# An antibody Fv against ferrous iron transport protein A

This site posed a problem of mixed chemistry. Leucine and isoleucine side chains lay among acids, bases and exposed backbone groups, so a binder had to cover nonpolar surface without stranding a charge or a hydrogen-bonding partner. The target was ferrous iron transport protein A from Bacillota, and the binder was an antibody Fv.

Target sequence: MPLTMVNVGEVNKIRKIGGNEETRRFLENLGFVAGSEVTVLSTIGGNVIVNIKDSRIAINQDMARHIMV

Starting design: VH: QVQLVQSGAEVKKPGASVKVSCRASGYFSSNHLLSWVRQAPGQGLEWMGWIIQAFGLTDYSQKLQGRVTMTTDTSTNTVYMELRTLQSDDTAVYYCAREYIYRGSGGDYESTLVWGQGTTVTVSS VL: DVVMTQSPLSLPVTLGQPASISCRSSQSLLKSNGEYYLNWFQQGPGQSPRRLIYKVSNRASGVPDRFSGSGSGTDFTLKISRVEAEDVGVYYCMQELLLTETFGGGTKVEIK

The two are predicted to dock like this:
Amino acid sequence: MPLTMVNVGEVNKIRKIGGNEETRRFLENLGFVAGSEVTVLSTIGGNVIVNIKDSRIAINQDMARHIMV
Amino acid sequence: QVQLVQSGAEVKKPGASVKVSCRASGYFSSNHLLSWVRQAPGQGLEWMGWIIQAFGLTDYSQKLQGRVTMTTDTSTNTVYMELRTLQSDDTAVYYCAREYIYRGSGGDYESTLVWGQGTTVTVSS
Amino acid sequence: DVVMTQSPLSLPVTLGQPASISCRSSQSLLKSNGEYYLNWFQQGPGQSPRRLIYKVSNRASGVPDRFSGSGSGTDFTLKISRVEAEDVGVYYCMQELLLTETFGGGTKVEIK
């Protein structure tokens, strides 16, 4: 399921990153790669704040939709 | 290689405001959360809140809610923390800290936490 | 809110001897993946803090292996196997279960 559908505070494992090459490169540079754990910390105004690679970052909903867990 | 550079020391009177800046040198993603933490003389670390520059998202500690505002200037990659209605117990060193992810020498992604050098704010009557 | 309690507040140690610092949380720091989100920070005299340990026992990049962390539930420990002069400073535990951060009161390590 896409990351936008998971419960806050729940640890998930990334299965794949969708989208075009530009989208995948953007997400990869932020640490979103298959096999990595990700936790949604908050959802605010179309943005998703996550813990990934022990770092806290935000992405918009369009980007988060490409992260399949 | 990556640093957070803060503005210089400030001396203020009770009731005034202070605005401390934190600028990233080197390349950072604006998507990373940046925290502000302060430390009164001889005391421990106290979390104040965070900002995410890319989206202007903020959250503040309950203790400071209503007195603190964090803003960003994306053109200069700078984050600001403003504390209003200063009292003597606001005397502290103020730190910014930001996490970021980089590709390590082995090809794996790693994270690190970078702290600014601190900004001393003195509130004296 | 989660309260973090450290002991001791002051820890004088002899060079080359071990040191042990305790941290207790008011509630479990356990996540659904079985991991605990507990960090340790070091602040040398006149310096900014730096992260030593994340998720209980993982050393941050560049941290010597004489530093180790352990614990579970609500009780956590930082150990220095052989204290060196550069280890002087204040050590803080910190929880970041979600977006709020809570620090312990600190433990000052000094050489005797």

Every structure and binding outcome here was computed, and none came from an assay. Binder residues carry HC or LC, for heavy or light chain, and are numbered sequentially along each chain; unprefixed residues belong to the target. Each round was built on, and compared with, the best design so far, called the reference.

## Around Arg56 and Ala58

We began with LC E96M and LC L99Y in CDR-L3. The glutamate had grazed Asn51 and Arg56, while the leucine had packed against Leu41 and Ile49. With this pair, predicted binding weakened. The methionine lay against Arg56, but the tyrosine found no steady contact, and LC Lys55 lost its salt bridge to Asp54. Uncovering the two aliphatic residues may have been costly.

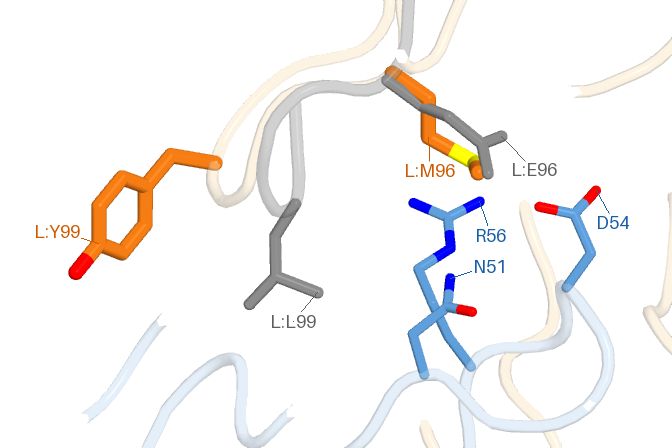
LC L99Y and E96M near Asn51, Asp54 and Arg56, with the old binder overlaid on the new pose; in all close-ups, old side chains are gray, new ones orange and target residues blue. Only one of the repeated predictions is pictured each time, with dashes for its possible hydrogen bonds; the discussion ignores those that don't recur across predictions.

Next came HC N31K, LC Y54F and LC L98R. The asparagine had touched Leu30 and made two hydrogen bonds to the Ala58 backbone, the tyrosine had rested on Asp54, and the leucine had brushed Gly9 and Leu41. Predicted affinity fell far below the reference. The lysine moved to Phe26 and kept only the main-chain bond, while the phenylalanine stayed on Asp54. The new arginine grazed Arg56, so repulsion may have compounded the lost bond.

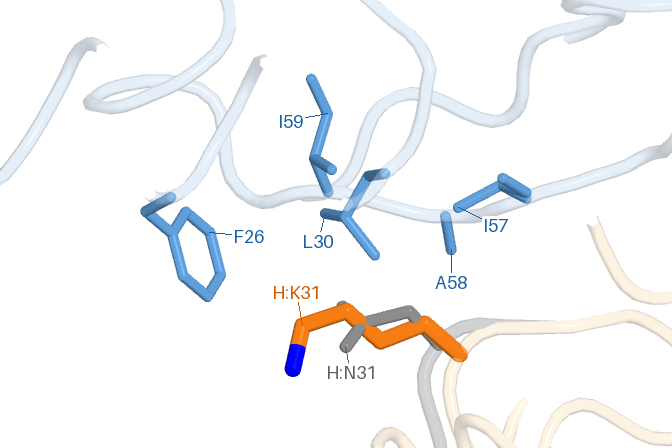
HC N31K with Phe26, Leu30 and Ala58.

HC E99P replaced a CDR-H3 glutamate that touched Ser55 and held Arg56 by both a salt bridge and a backbone hydrogen bond. Computed binding deteriorated. Proline kept only the Ser55 contact. Although LC Leu99 gained a backbone bond to Arg56, that apparently could not replace the acid.

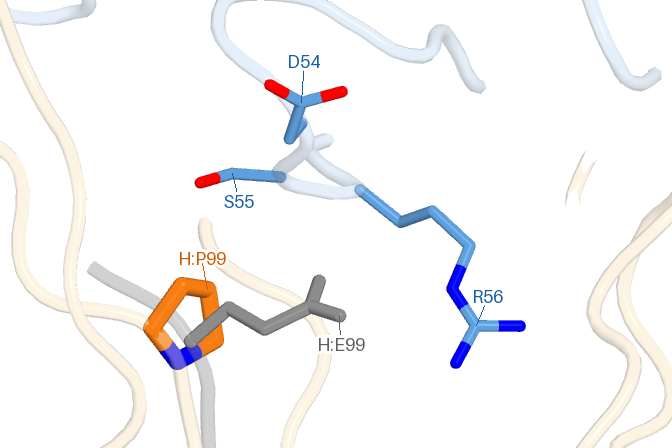
HC E99P with Asp54, Ser55 and Arg56.

## The Glu37 edge and the Ile49 patch

LC E35Y changed a CDR-L1 glutamate that sat close to the like-charged Glu37. The substitution was predicted to favor binding, and it entered the reference. Tyrosine packed against Val11 and Glu37 and hydrogen-bonded to the latter. Trading repulsion for a bond probably outweighed the hydrogen bonds that LC Ser32 and LC Asn33 gave up.

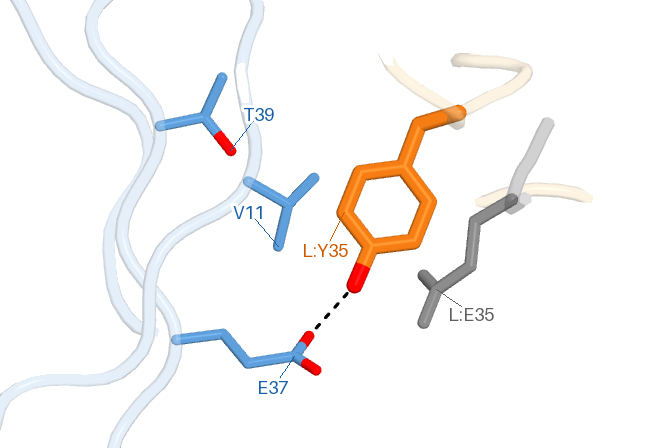
LC E35Y with Val11, Glu37 and Thr39, the old binder overlaid on the new pose.

We then came to HC S29D and HC F55I. The serine had only skimmed Leu30, whereas the CDR-H2 phenylalanine had spanned Asn47, Ala58, Ile59 and Asn60. With these changes, modelled binding weakened sharply. Aspartate remained peripheral, isoleucine reached only Asn47 and Ala58, and HC Leu57 slipped off Ile49. Losing the broad ring was the likelier cause.

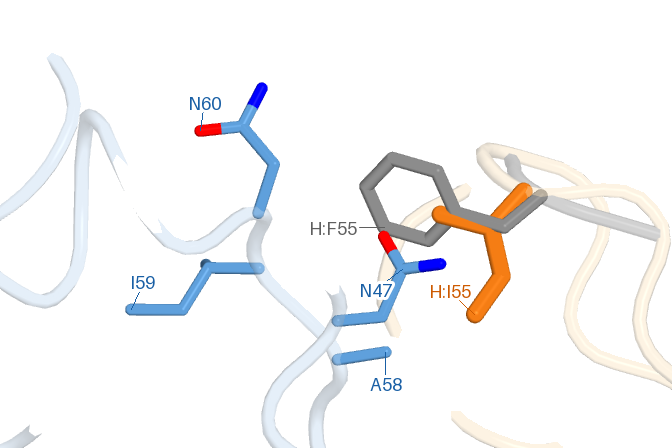
HC F55I with Asn47, Ala58, Ile59 and Asn60.

HC L33A was paired with LC Y37L. The leucine had packed on Arg56 and bonded to it backbone to backbone, and the tyrosine had hydrogen-bonded to Thr39. The affinity prediction showed a steep decline. Alanine kept both contacts, but the new leucine lost the Thr39 bond, and HC Glu99 lost its salt bridge and hydrogen bond to Arg56. The original side chains may have helped hold that arrangement together.

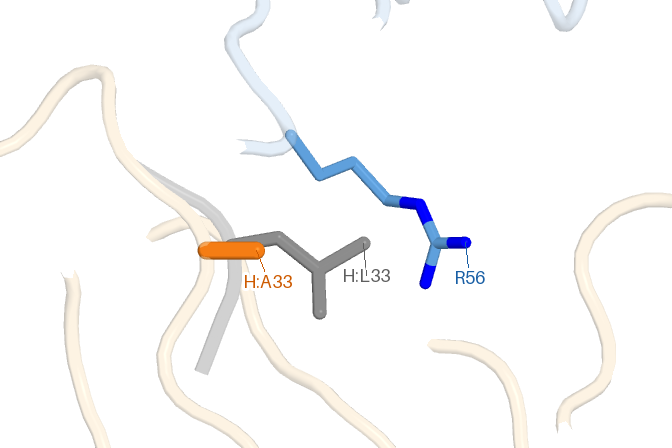
HC L33A with Arg56.

LC N33D put a charge on an asparagine that lightly touched Gly9, Glu10 and Val11. Predicted binding slipped below the reference. Aspartate settled against Val11, while LC Tyr35 lost both its Val11 packing and its Glu37 bond. An added acid probably suited this acidic edge poorly.

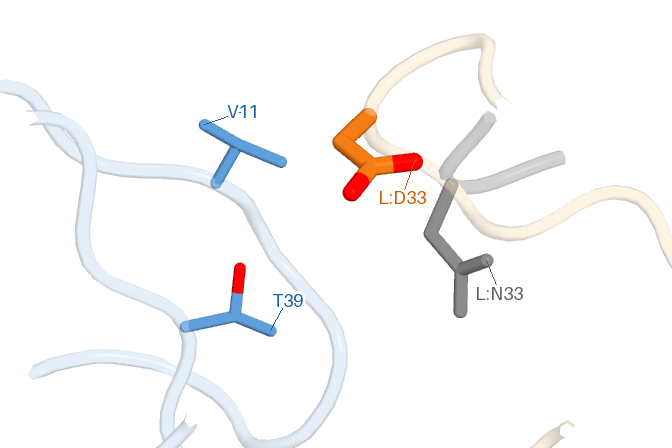
LC N33D with Val11 and Thr39, the old binder overlaid on the new pose.

## The Leu30 to Lys53 surface and its neighbors

LC N33D returned alongside HC I101E, which replaced a CDR-H3 isoleucine lying against Leu30, Gly31, Ile52, Lys53, Ser55 and Ile57. The combination was computed to be strongly unfavorable. The aspartate again met Val11, the glutamate contacted only Ser55, and HC Arg103 and HC Tyr109 lost interactions with Glu28. Since LC N33D alone had cost less, the glutamate appeared to add harm, perhaps by bringing charge to a largely nonpolar spot.

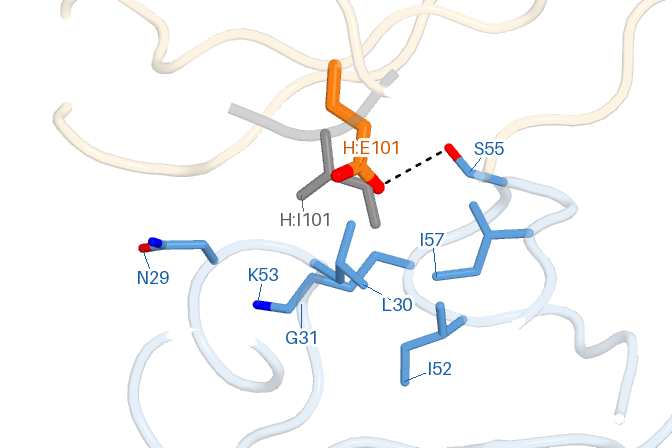
HC I101E with Leu30, Ile52, Lys53 and Ser55.

HC I101V shortened that same isoleucine, together with HC L57E and LC Y54S. The leucine had covered Asn47 and Ile49, and the tyrosine had lain on Asp54. With all three, predicted binding weakened. Valine touched only Leu30, serine hydrogen-bonded to Asp54, and glutamate left Ile49. An acid was plausibly a poor cover for that isoleucine, though the effects could not be separated.

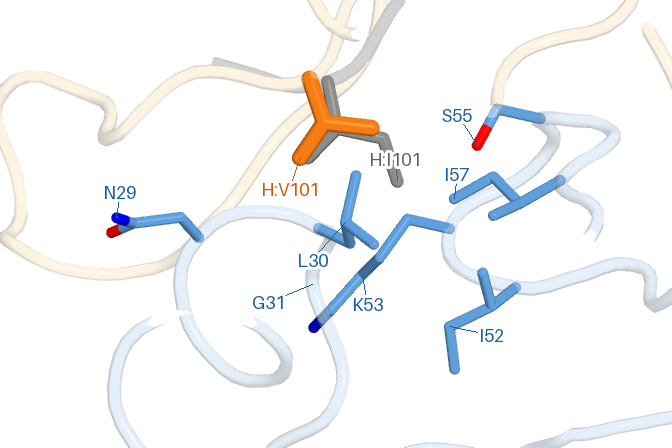
HC I101V with Leu30, Gly31, Ile52 and Lys53.

The following round combined HC N31R, HC Y109V and LC K55D. The asparagine had engaged Leu30 and Ala58, and the lysine had grazed Asn51 and Asp54. The tyrosine had bonded twice to Glu28 and packed across Glu28, Gly31, Val33 and Lys53. Modelled affinity dropped far below the reference. Arginine shifted to Phe26 yet kept both Ala58 bonds, valine reached only Gly31, and aspartate made no lasting contact. The missing ring and an acid near Asp54 were both plausible causes.

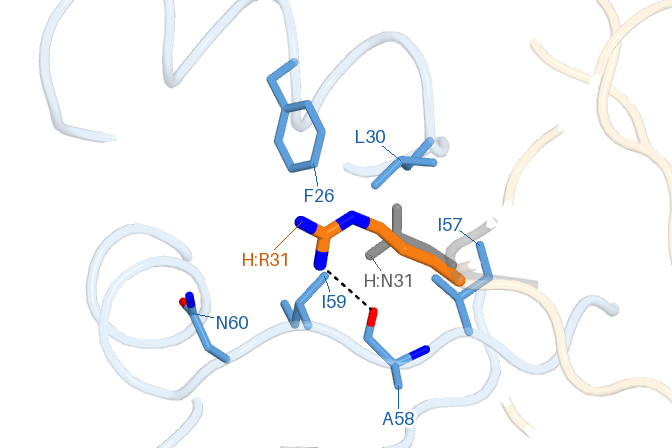
HC N31R with Phe26, Leu30 and Ala58.

HC F55T, HC S111G and LC Y35E altered the ring spanning Asn47 and Ala58 to Asn60, a serine bonded to the Lys53 backbone, and the tyrosine on Val11 and Glu37. Computed binding deteriorated greatly. Glycine bonded to Lys53 through its main chain, but threonine touched only Asn47, and glutamate again faced Glu37. Lost coverage and renewed repulsion probably added up.

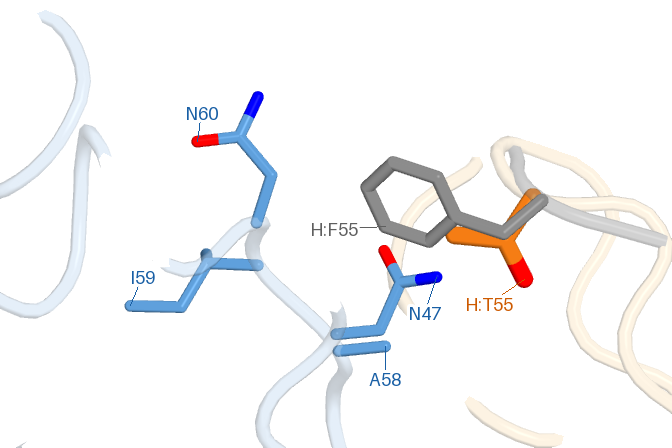
HC F55T with Asn47, Ala58, Ile59 and Asn60.

HC I101L came with LC S32K and LC N33S. The isoleucine had made its broad contact around Leu30 and Ile52, the serine had lacked a steady partner, and the asparagine had skimmed Gly9 to Val11. The trio was predicted to favor binding and was carried forward. Leucine touched just Leu30 and Lys53, the new serine met Val11, and HC Ser111 moved its bond from Lys53 to Asp54. The lysine had no stable contact, and the contacts did not clearly explain the gain.

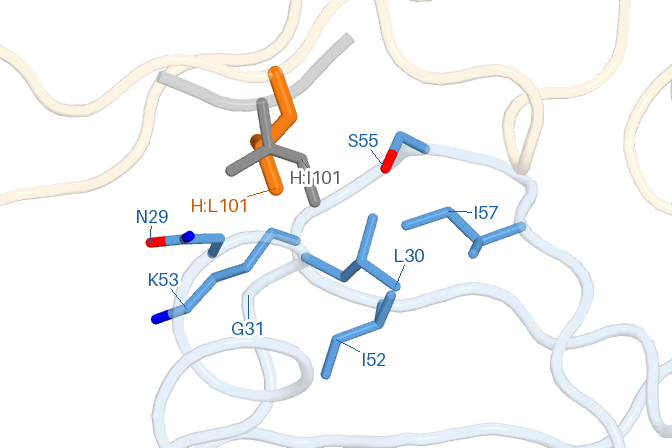
HC I101L with Leu30, Ile52 and Lys53.

HC L101S and LC L98G then removed two leucines, one resting on Leu30 and Lys53, the other barely reaching Val8 and Leu41. With both, predicted binding improved, giving a new reference. Serine made only glancing contacts, but glycine formed a backbone hydrogen bond to Arg56, and LC Lys32 now engaged Val8, Gly9 and Glu10. Less bulk may have let the light chain settle closer, although neither substitution was tested alone.

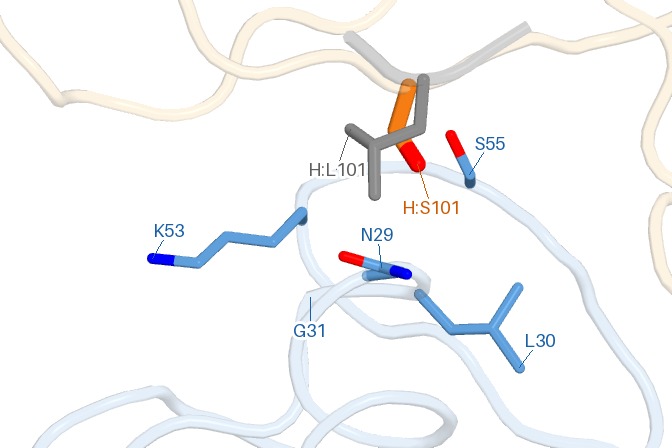
HC L101S with Leu30, Lys53 and Ser55.

HC N31S, HC L33F and HC Y109G changed the asparagine on Leu30 and Ala58, the leucine paired with Arg56, and the tyrosine stretching from Glu28 to Lys53. The affinity prediction showed a large decline. Serine kept the Ala58 bonds, but glycine barely reached Lys53. Phenylalanine lost the backbone bond to Arg56 and touched Ile49, which HC Trp50, HC Ile52 and HC Leu57 all left. Crowding there and the lost tyrosine probably both mattered.

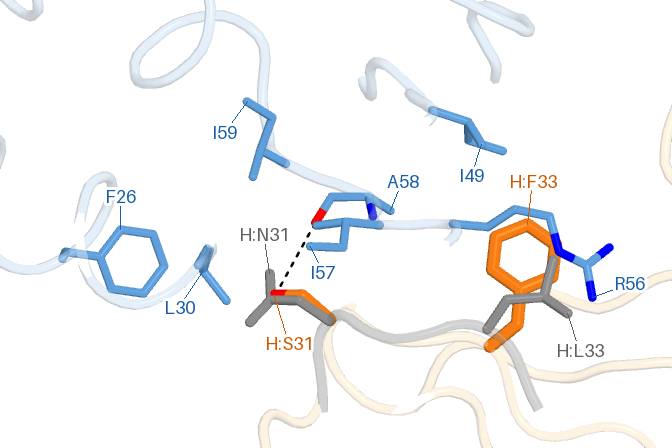
HC N31S and L33F with Leu30, Ile49, Arg56 and Ala58.

HC Y109W exchanged that same tyrosine, alongside LC K31Y and LC L97I at two positions without steady contacts. Computed binding held about level, so the reference stayed. Tryptophan covered Leu30, Gly31 and Lys53, the new tyrosine reached Gly9 and Leu41, and isoleucine found no partner. The added packing may have been offset by lost bonds to the Glu28 and Arg56 backbones.

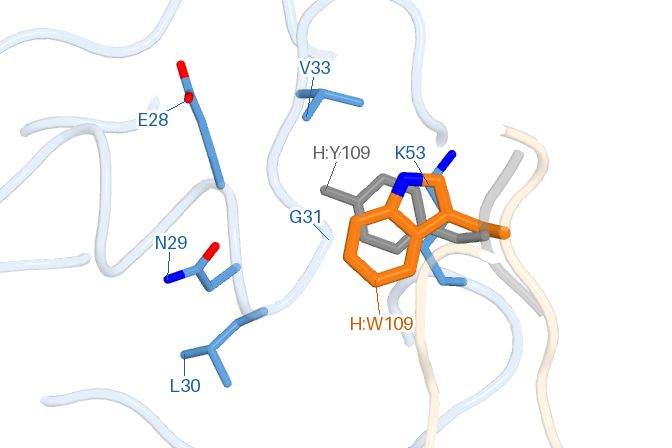
HC Y109W with Glu28, Leu30, Gly31 and Lys53.

## The whole interface

The best design came from round thirteen and carried HC I101S with LC S32K, N33S, E35Y and L98G. It was predicted to bind far better than the start, with a confidently modelled interface.

Final design: VH: QVQLVQSGAEVKKPGASVKVSCRASGYFSSNHLLSWVRQAPGQGLEWMGWIIQAFGLTDYSQKLQGRVTMTTDTSTNTVYMELRTLQSDDTAVYYCAREYSYRGSGGDYESTLVWGQGTTVTVSS VL: DVVMTQSPLSLPVTLGQPASISCRSSQSLLKKSGYYYLNWFQQGPGQSPRRLIYKVSNRASGVPDRFSGSGSGTDFTLKISRVEAEDVGVYYCMQELGLTETFGGGTKVEIK

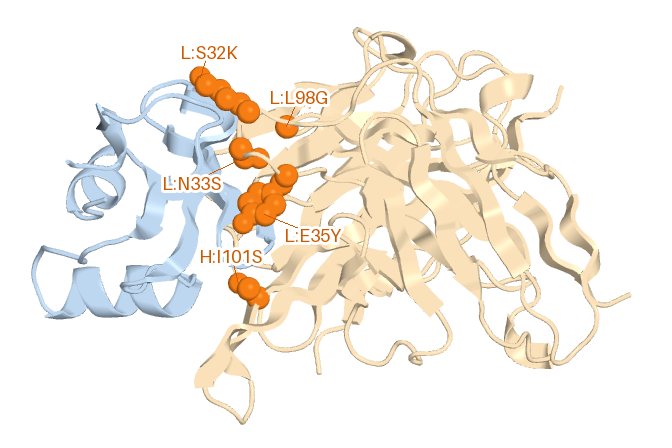
The final complex, with the target pale blue, the binder pale orange and side chains that differ from the start as orange spheres.

What did the predictions favor? At the center, they favored acids at HC 99 and LC 101 around Arg56, with HC Asn31, HC Leu33 and LC Gly98 bonding to the backbone of that strand. They favored nonpolar cover for Ile49 from HC Trp50, HC Ile52, HC Leu57 and LC Leu99, and aromatic rings at HC 55 and HC 109. HC 101 tolerated a small, neutral side chain.

At the acidic edges, the preferred partners were a tyrosine at LC 35 for Glu37 and lysines at LC 32 and LC 55 for Glu10 and Asp54. The predictions argued against acids at LC 33, LC 35 and HC 101, and against removing the acid at HC 99. Shrinking either ring, or resizing HC Leu33, also accompanied large predicted losses, though always with other substitutions present.